Client: The target is a MaoC-like domain-containing protein, possibly just one domain of it: MTVNVTLDHEPSQVRYLDDIVVGTSWVTRGRTITESDVLTFATWSGDMHPLHTDEEYARTSTFGTRVFHGPGALSVAFGLEMSLGWKIGSAIAFLGIRDWTFLAPVFIGDTLHVREQVVEVTPSRTKPDRGVVATKVEVVNQDDVVTQQGIWTVMLSRRPA

The starting minibinder is: MKFNERRIKRKIRSVSGIDAPERDMAALYFAYQAAARAEDAAAADREIRRLLARYLERRLGLSPEQIDEVLAEFD

Modelled complex:
Amino acid sequence: MTVNVTLDHEPSQVRYLDDIVVGTSWVTRGRTITESDVLTFATWSGDMHPLHTDEEYARTSTFGTRVFHGPGALSVAFGLEMSLGWKIGSAIAFLGIRDWTFLAPVFIGDTLHVREQVVEVTPSRTKPDRGVVATKVEVVNQDDVVTQQGIWTVMLSRRPA
Amino acid sequence: MKFNERRIKRKIRSVSGIDAPERDMAALYFAYQAAARAEDAAAADREIRRLLARYLERRLGLSPEQIDEVLAEFD
């Protein structure tokens, strides 16, 4: 585990646009992917492709066993990043994801964590109480392999007067 | 020689007696391919050596000497 995983899950202070500096970074706790996670995402999304659901089918695939859906692991990454807590009260809207790539498989039993770094802060030109924060996000497994990465953008408020 | 899952898996067994899981080799292979597409060949080679060394130490418990022997396959 990198030294940035926190065992203390108490939320830190809410961070507003005014508190965000380019280069600031975070590392989340780890979360182990279970068979239940894969089946839940498959049934919920309707993506029952046998690569995710049929071990005999997946055994002969490039992966050699069932693989977690790329979007399923992305959804887990959202939860990991939200657990940092700093956007509760200040986030106005999640605006988008760009340049997102799937780089390595995620398997049942893998433990994921998220690394996130602020790459851009853009004050709103028309609304002085807010701005856009762009972060580089990496979804990383127990072997330090980046499994997917890209840029998340969020509209964040300034601190209330 | 470039990263080859079967060759590295075989070398790990030769050096340590451990039969490393196919899925772990696949994950490392995909990481190498991603690095090779995004960076120059030297940078990709450094990254896969780092990841493999970490894997051998932390997941398989190999000694520094054993790790060096496995990594020599890339020389």
């Amino acid at each position: 585990m990198t030294v940035n995983v926190t065992l203390d899950h108490e939320p830190s202070q809410v961070r507003y646009l005014d508190d965000i500096v380019v280069g600031t970074s975070w590392v989340t706790r780890g979360r182990t992917i279970t068979e239940s996670d894969v089946l839940t995402f498959a049934t919920w999304s309707g993506d029952m492709h046998p690569l995710h659901t049929d071990e005999e089918y997946a055994r002969t695939s490039t992966f050699g066993t069932r693989v977690f859906h790329g979007p399923g692991a992305l959804s887990v990454a959202f939860g990991l990043e939200m657990s940092l807590g700093w956007k509760i009260g200040s986030a106005i809207a999640f605006l988008g994801i760009r340049d997102w790539t799937f780089l390595a498989p995620v398997f049942i039993g893998d433990t994921l964590h998220v690394r996130e770094q602020v790459v851009e802060v853009t004050p709103s030109r028309t609304k002085p109480d807010r701005g856009v924060v762009a972060t580089k996000v990496e979804v990383v497994n127990q072997d330090d392999v980046v499994t997917q990465q890209g840029i998340w953008t969020v509209m964040l408020s300034r601190r209330p007067a | 020689m470039k990263f080859n899952e079967r060759r590295i898996k075989r070398k790990i067994r030769s050096v340590s007696g451990i039969d490393a899981p196919e899925r772990d080799m696949a994950a490392l292979y995909f990481a190498y391919q991603a690095a090779a597409r995004a960076e120059d060949a030297a940078a990709a080679d450094r990254e896969i050596r780092r990841l493999l060394a970490r894997y051998l130490e932390r997941r398989l418990g190999l000694s520094p000497e054993q790790i060096d022997e496995v990594l020599a396959e890339f020389d």

Where do they meet?

Consultant: Mostly on target loops: a largely nonpolar patch of Thr62, Phe63, Leu103, Ala104, Pro105, Phe107 and Ile108, and an acidic stretch from Gln142 to Val145, beside the strand residue Asn141. Binder helix 2 covers the patch, and helix 3 faces the acids. All structures and binding outcomes here are computed, not measured.

Client: Take binder Arg23 to Ser with Ala27 to Leu, both in helix 2. Arg23 rests on target Phe107, hydrogen-bonds to Ile108's backbone and salt-bridges Asp110; Ala27 grazes target Ala104, Pro105 and Val145. Is that expected to enhance or reduce affinity?

Consultant: Expected to reduce it sharply, with no reliable pose. Serine probably cannot reach arginine's partners, and leucine may crowd the interface. The start remains the reference, our best so far.

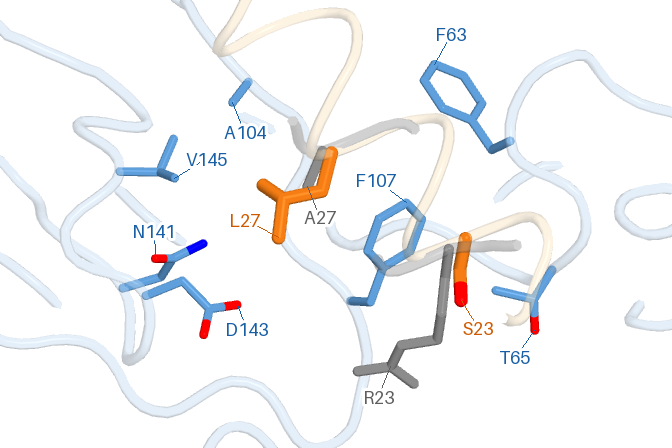
Arg23 to Ser and Ala27 to Leu near target Phe107, Ala104 and Val145, with old side chains gray, new ones orange and target residues blue. Each close-up shows one of several predicted models, with close polar atoms joined by dashes; a bond that most other predictions lack is treated as absent in the text.

Client: How does Arg23 to Val with Ala31 to Met compare? Ala31, in helix 2, touches target Val145.

Consultant: It probably falls far below the reference, and no convincing complex emerges. Position 23 again loses length and charge, though methionine's bulk could also be responsible.

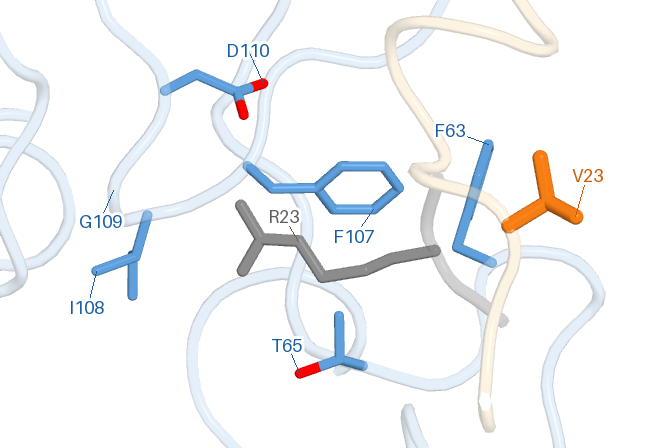
Arg23 to Val, overlaid on the earlier design's pose, near target Phe107, Ile108 and Asp110.

Client: Gain, loss or no change from Arg23 to Lys with Ala26 to Ile? Ala26, in helix 2, has no lasting target contact.

Consultant: A large predicted gain, making this the reference. Lys23 keeps target Phe107 and Asp110 but drops the hydrogen bond, while Ile26 reaches target Phe63. Binder Tyr55 picks up target Asp143, and binder Leu51 leaves target Val145. Added nonpolar packing plausibly helps, though the changes aren't separated.

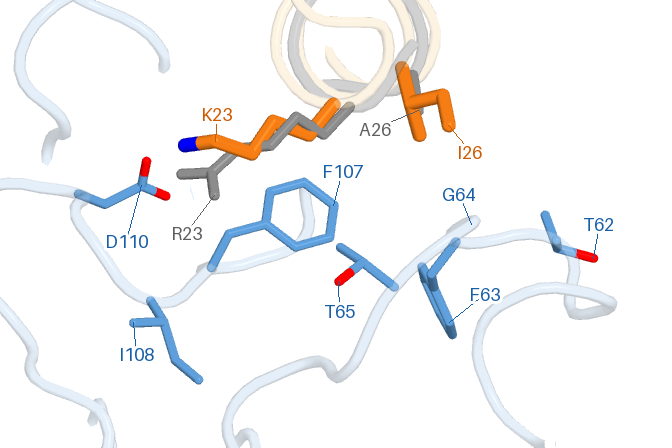
Arg23 to Lys and Ala26 to Ile near target Phe63, Phe107 and Asp110.

Client: Up, down or flat for Arg54 to Glu with Val70 to Ile? Arg54, in helix 3, hydrogen-bonds to target Gln142's backbone and lies against Asp143 and Asp144. Val70, in helix 4, has no steady contact.

Consultant: Far down in the prediction, without a dependable pose. Glutamate cannot donate that hydrogen bond and is likely repelled by the aspartates.

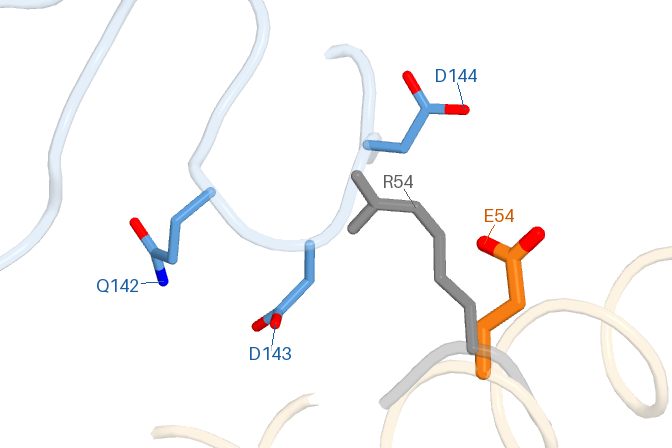
Arg54 to Glu near target Gln142, Asp143 and Asp144.

Client: Should Arg37 to Ala with Arg50 to Phe strengthen or weaken binding? Arg37, in helix 2, brushes target Leu103; Arg50, in helix 3, salt-bridges target Asp144.

Consultant: It is expected to weaken it greatly, leaving the placement uncertain. Phenylalanine cannot form that salt bridge, and shedding positive charge probably suits this acidic site poorly.

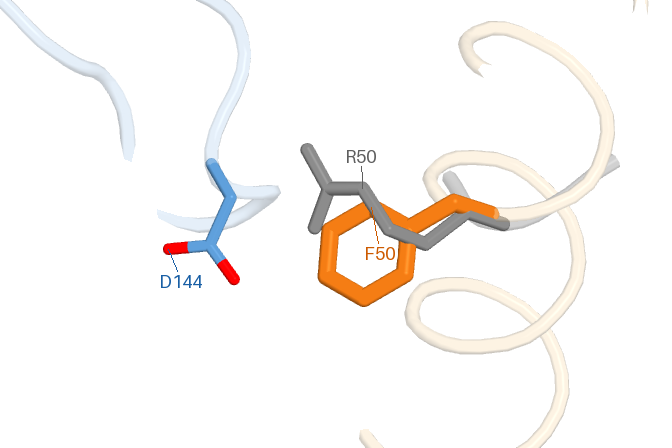
Arg50 to Phe near target Asp144.

Client: How does Ala31 to Ile with Arg54 to Val fare? The old residues meet target Val145 and Gln142 through Asp144, respectively.

Consultant: It probably underperforms the reference badly, with no trustworthy pose. Valine lacks arginine's reach and charge, isoleucine may be too bulky, and both favor helices less.

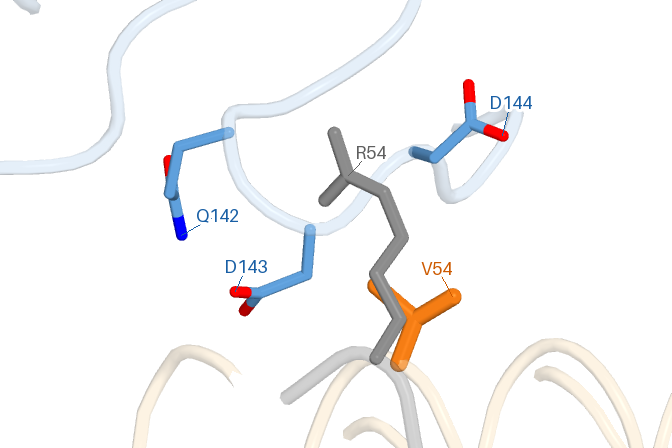
Arg54 to Val near target Gln142, Asp143 and Asp144.

Client: Gain, loss or no change from Ile26 to Ala with Ala41 to Pro? Ile26 leans on target Phe63; Ala41, in helix 3, has no regular partner.

Consultant: A predicted loss. Ala26 only skims target Phe63 and Phe107, and Pro41 stays clear. Binder Tyr55 leaves target Asp143 and binder Leu51 regains target Val145, reversing the earlier shift. Reduced packing at 26 is the likelier cause.

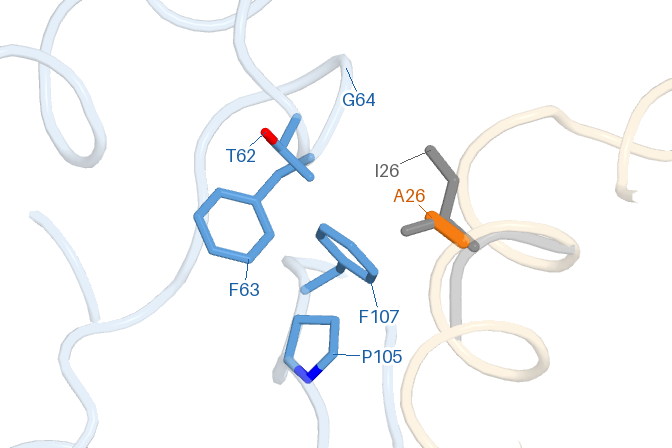
Ile26 to Ala near target Phe63 and Phe107.

Client: Which way does binding go with Phe30 to Leu and Arg59 to Glu? Phe30, in helix 2, nestles against target Thr62, Phe63, Ala104 and Pro105. Arg59, in helix 3, touches and salt-bridges target Asp143.

Consultant: Steeply down, as modelled, with no settled pose. Glutamate presumably turns attraction into repulsion, and leucine offers less surface than the ring.

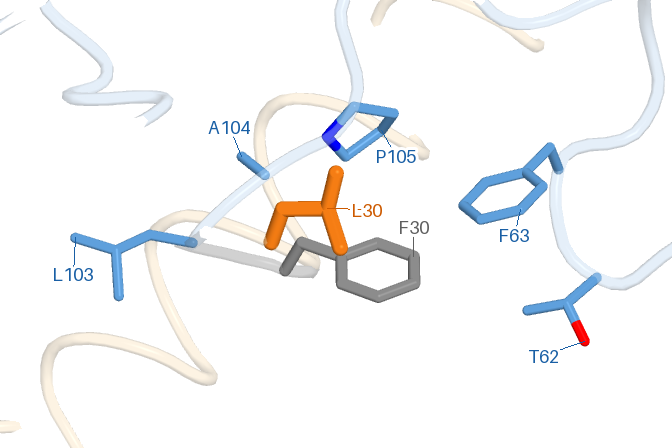
Phe30 to Leu, overlaid on the earlier design's pose, near target Thr62, Phe63, Ala104 and Pro105.

Client: Is Phe30 to Leu with Lys23 to Arg expected to raise or lower affinity? Lys23 meets target Phe107 and Asp110.

Consultant: Expected to lower it greatly. Arg23 keeps those partners and recovers the bond to target Ile108, and binder Leu51 regains target Val145. But Leu30 holds only target Phe63 and Pro105, suggesting that the ring's broader coverage matters, although arginine may contribute to the drop.

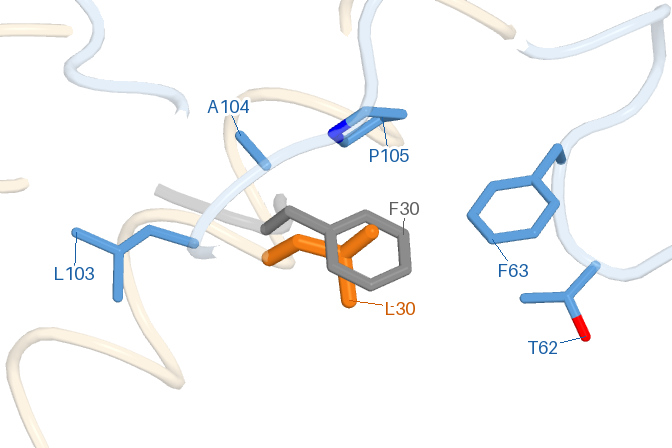
Phe30 to Leu near target Thr62, Phe63, Ala104 and Pro105.

Client: How does Glu5 to Pro with Leu56 to Ala compare? They sit in helices 1 and 3, neither steadily touching the target.

Consultant: It probably outperforms the reference, and replaces it. Neither new residue engages the target, so contacts don't explain this. An effect on the binder's own fold is possible.

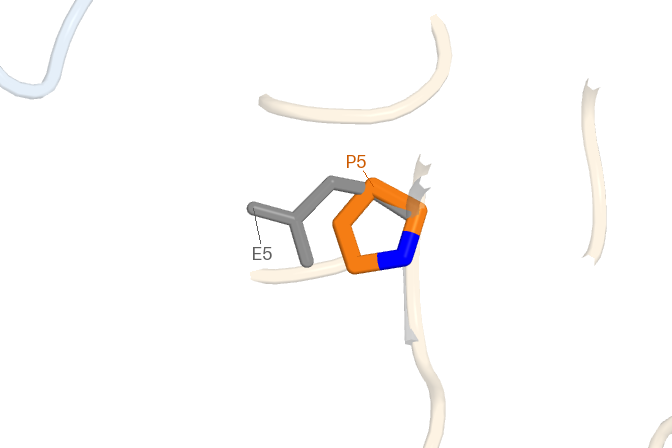
Glu5 to Pro, with no target residue close enough to draw.

Client: Gain, loss or no change from Leu51 to Phe with Arg59 to Lys? Leu51, in helix 3, lies against target Asp144; Arg59 pairs with target Asp143.

Consultant: A large predicted loss, with no credible pose. Lysine keeps the charge, so arginine's shape may matter, or the rigid ring may fit poorly at 51.

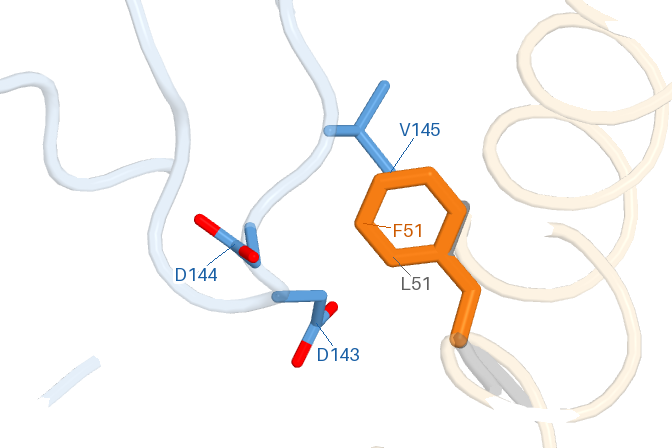
Leu51 to Phe, overlaid on the earlier design's pose, near target Asp143, Asp144 and Val145.

Client: Up, down or flat for Ala27 to Thr with Phe74 to Met? Ala27 lightly touches target Ala104, Pro105, Phe107, Asn141 and Val145. Phe74, in helix 4, lacks a steady contact.

Consultant: Predicted up, and this becomes the reference. Thr27 and binder Leu51 now both press on target Val145, while Met74 stays away. Threonine may fill a small gap where leucine was perhaps too large, though Met74 could share the credit.

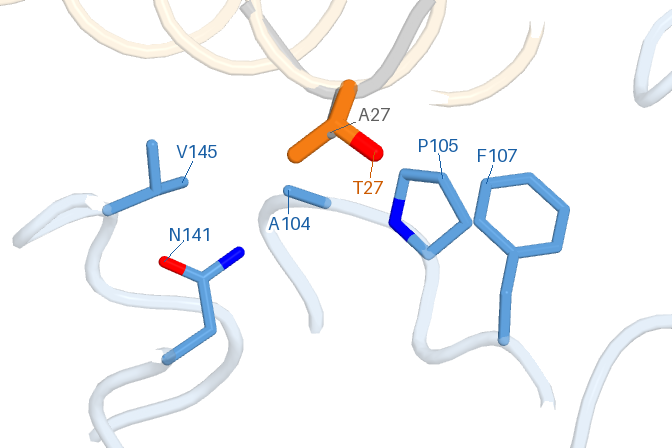
Ala27 to Thr near target Pro105, Phe107, Asn141 and Val145.

Client: Should Glu22 to Asn with Glu69 to Ala enhance or reduce affinity? They lie in helices 2 and 4, without persistent target contacts.

Consultant: It is expected to do neither, so the reference stays. The replacements make no steady contacts either, suggesting that removing negative charge away from the site achieves little.

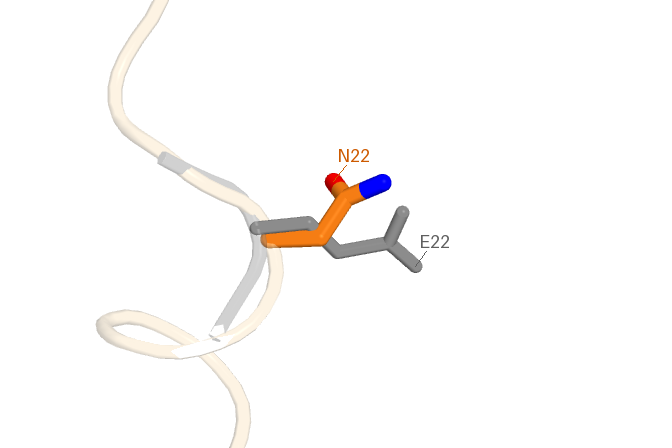
Glu22 to Asn, with no target residue close enough to draw.

Client: How does Leu51 to Tyr with Arg54 to Tyr fare? Leu51 covers target Asp144 and Val145; Arg54 bonds to target Gln142's backbone and touches Asp144.

Consultant: It probably underperforms the reference. Tyr51 keeps leucine's partners and hydrogen-bonds to target Val146's backbone. Tyr54 lies on target Asp143 and Asp144 but lacks the Gln142 bond. Binder Phe30 loses target Ala104, and binder Ala31 loses target Val145, so the rings may nudge helix 2 away.

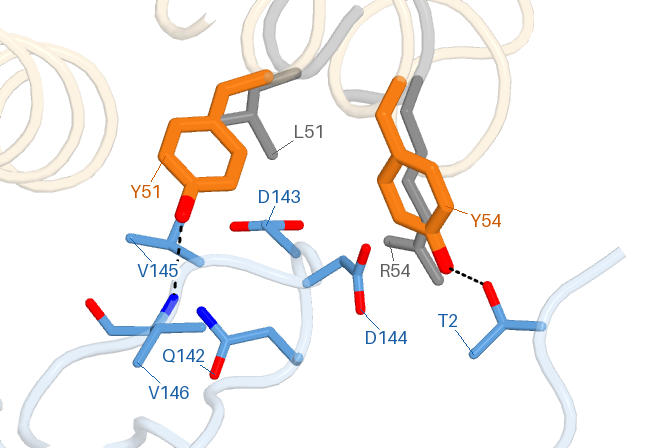
Leu51 to Tyr and Arg54 to Tyr near target Gln142 through Val146.

Client: From those same residues, gain, loss or no change from Leu51 to Met with Arg54 to Lys?

Consultant: A large predicted loss. Met51 makes no steady contact, and Lys54 salt-bridges target Asp144 but misses Gln142. Binder Lys23 trades a backbone bond to target Ile108, present in this reference, for a salt bridge with Asp110. Binder Phe30 and Ala31 slip off target Thr62 and Val145, respectively. Extra salt bridges apparently cannot replace the close fit.

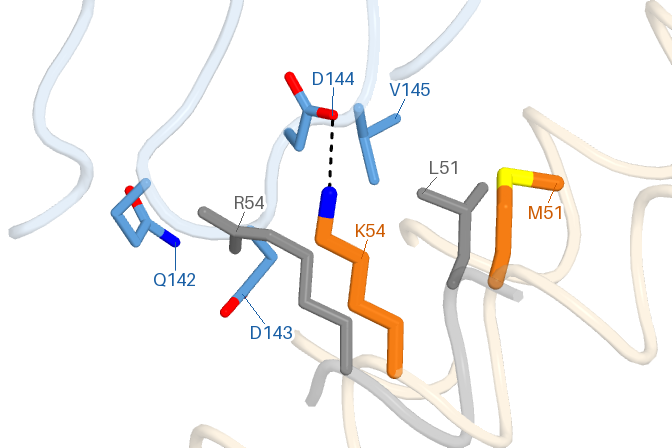
Leu51 to Met and Arg54 to Lys near target Gln142 through Val145.

Client: Up, down or flat for Gln33 to Leu, in helix 2, with Ala41 to Pro? Neither old residue steadily meets the target.

Consultant: Predicted flat, and the reference stands. Neither replacement engages the target. Proline seems tolerated at 41, which points to Ile26 to Ala as the cause of that earlier loss.

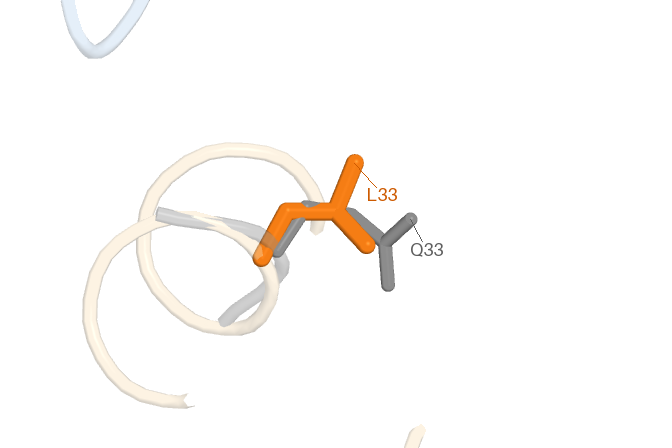
Gln33 to Leu, with no target residue close enough to draw.

Client: Which design is best overall?

Consultant: The one carrying Glu5 to Pro, Arg23 to Lys, Ala26 to Ile, Ala27 to Thr, Leu56 to Ala and Phe74 to Met. It is predicted to bind far better than the start, with a confidently modelled interface: MKFNPRRIKRKIRSVSGIDAPEKDMITLYFAYQAAARAEDAAAADREIRRLLARYAERRLGLSPEQIDEVLAEMD

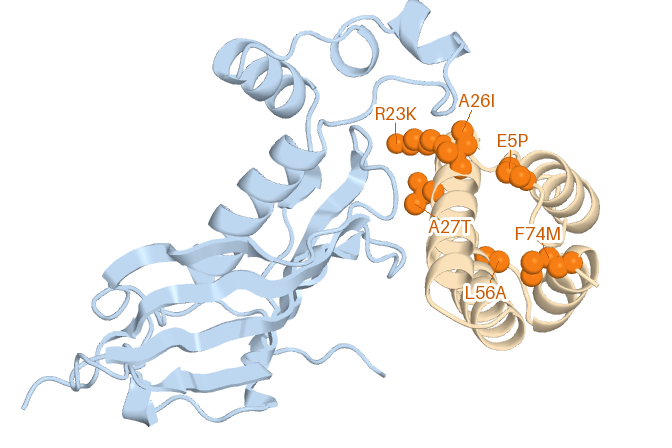
The final complex, with the target pale blue, the binder pale orange and side chains differing from the start as orange spheres.

Client: What does this target want from a binder?

Consultant: On helix 2, the predictions favor a long, positive Lys23 at target Phe107 and Ile108, a nonpolar Ile26 on target Phe63, and an aromatic Phe30 spanning target Thr62, Phe63, Ala104 and Pro105. They favor small side chains nearby: Thr27 and Ala31 against target Val145, and Ala34 against target Leu103.

On helix 3, they favor arginines at 50, 54 and 59, facing target Asp144, Gln142's backbone and Asp143, respectively, with Leu51 and Tyr55 packed along that loop.

They disfavor short side chains at 23, shrinking 26 or 30, bulky ones at 27 or 31, replacing Leu51, and exchanging those arginines, whether for acids, uncharged residues or even lysine. Since every variant pairs changes, each single-position preference remains an inference.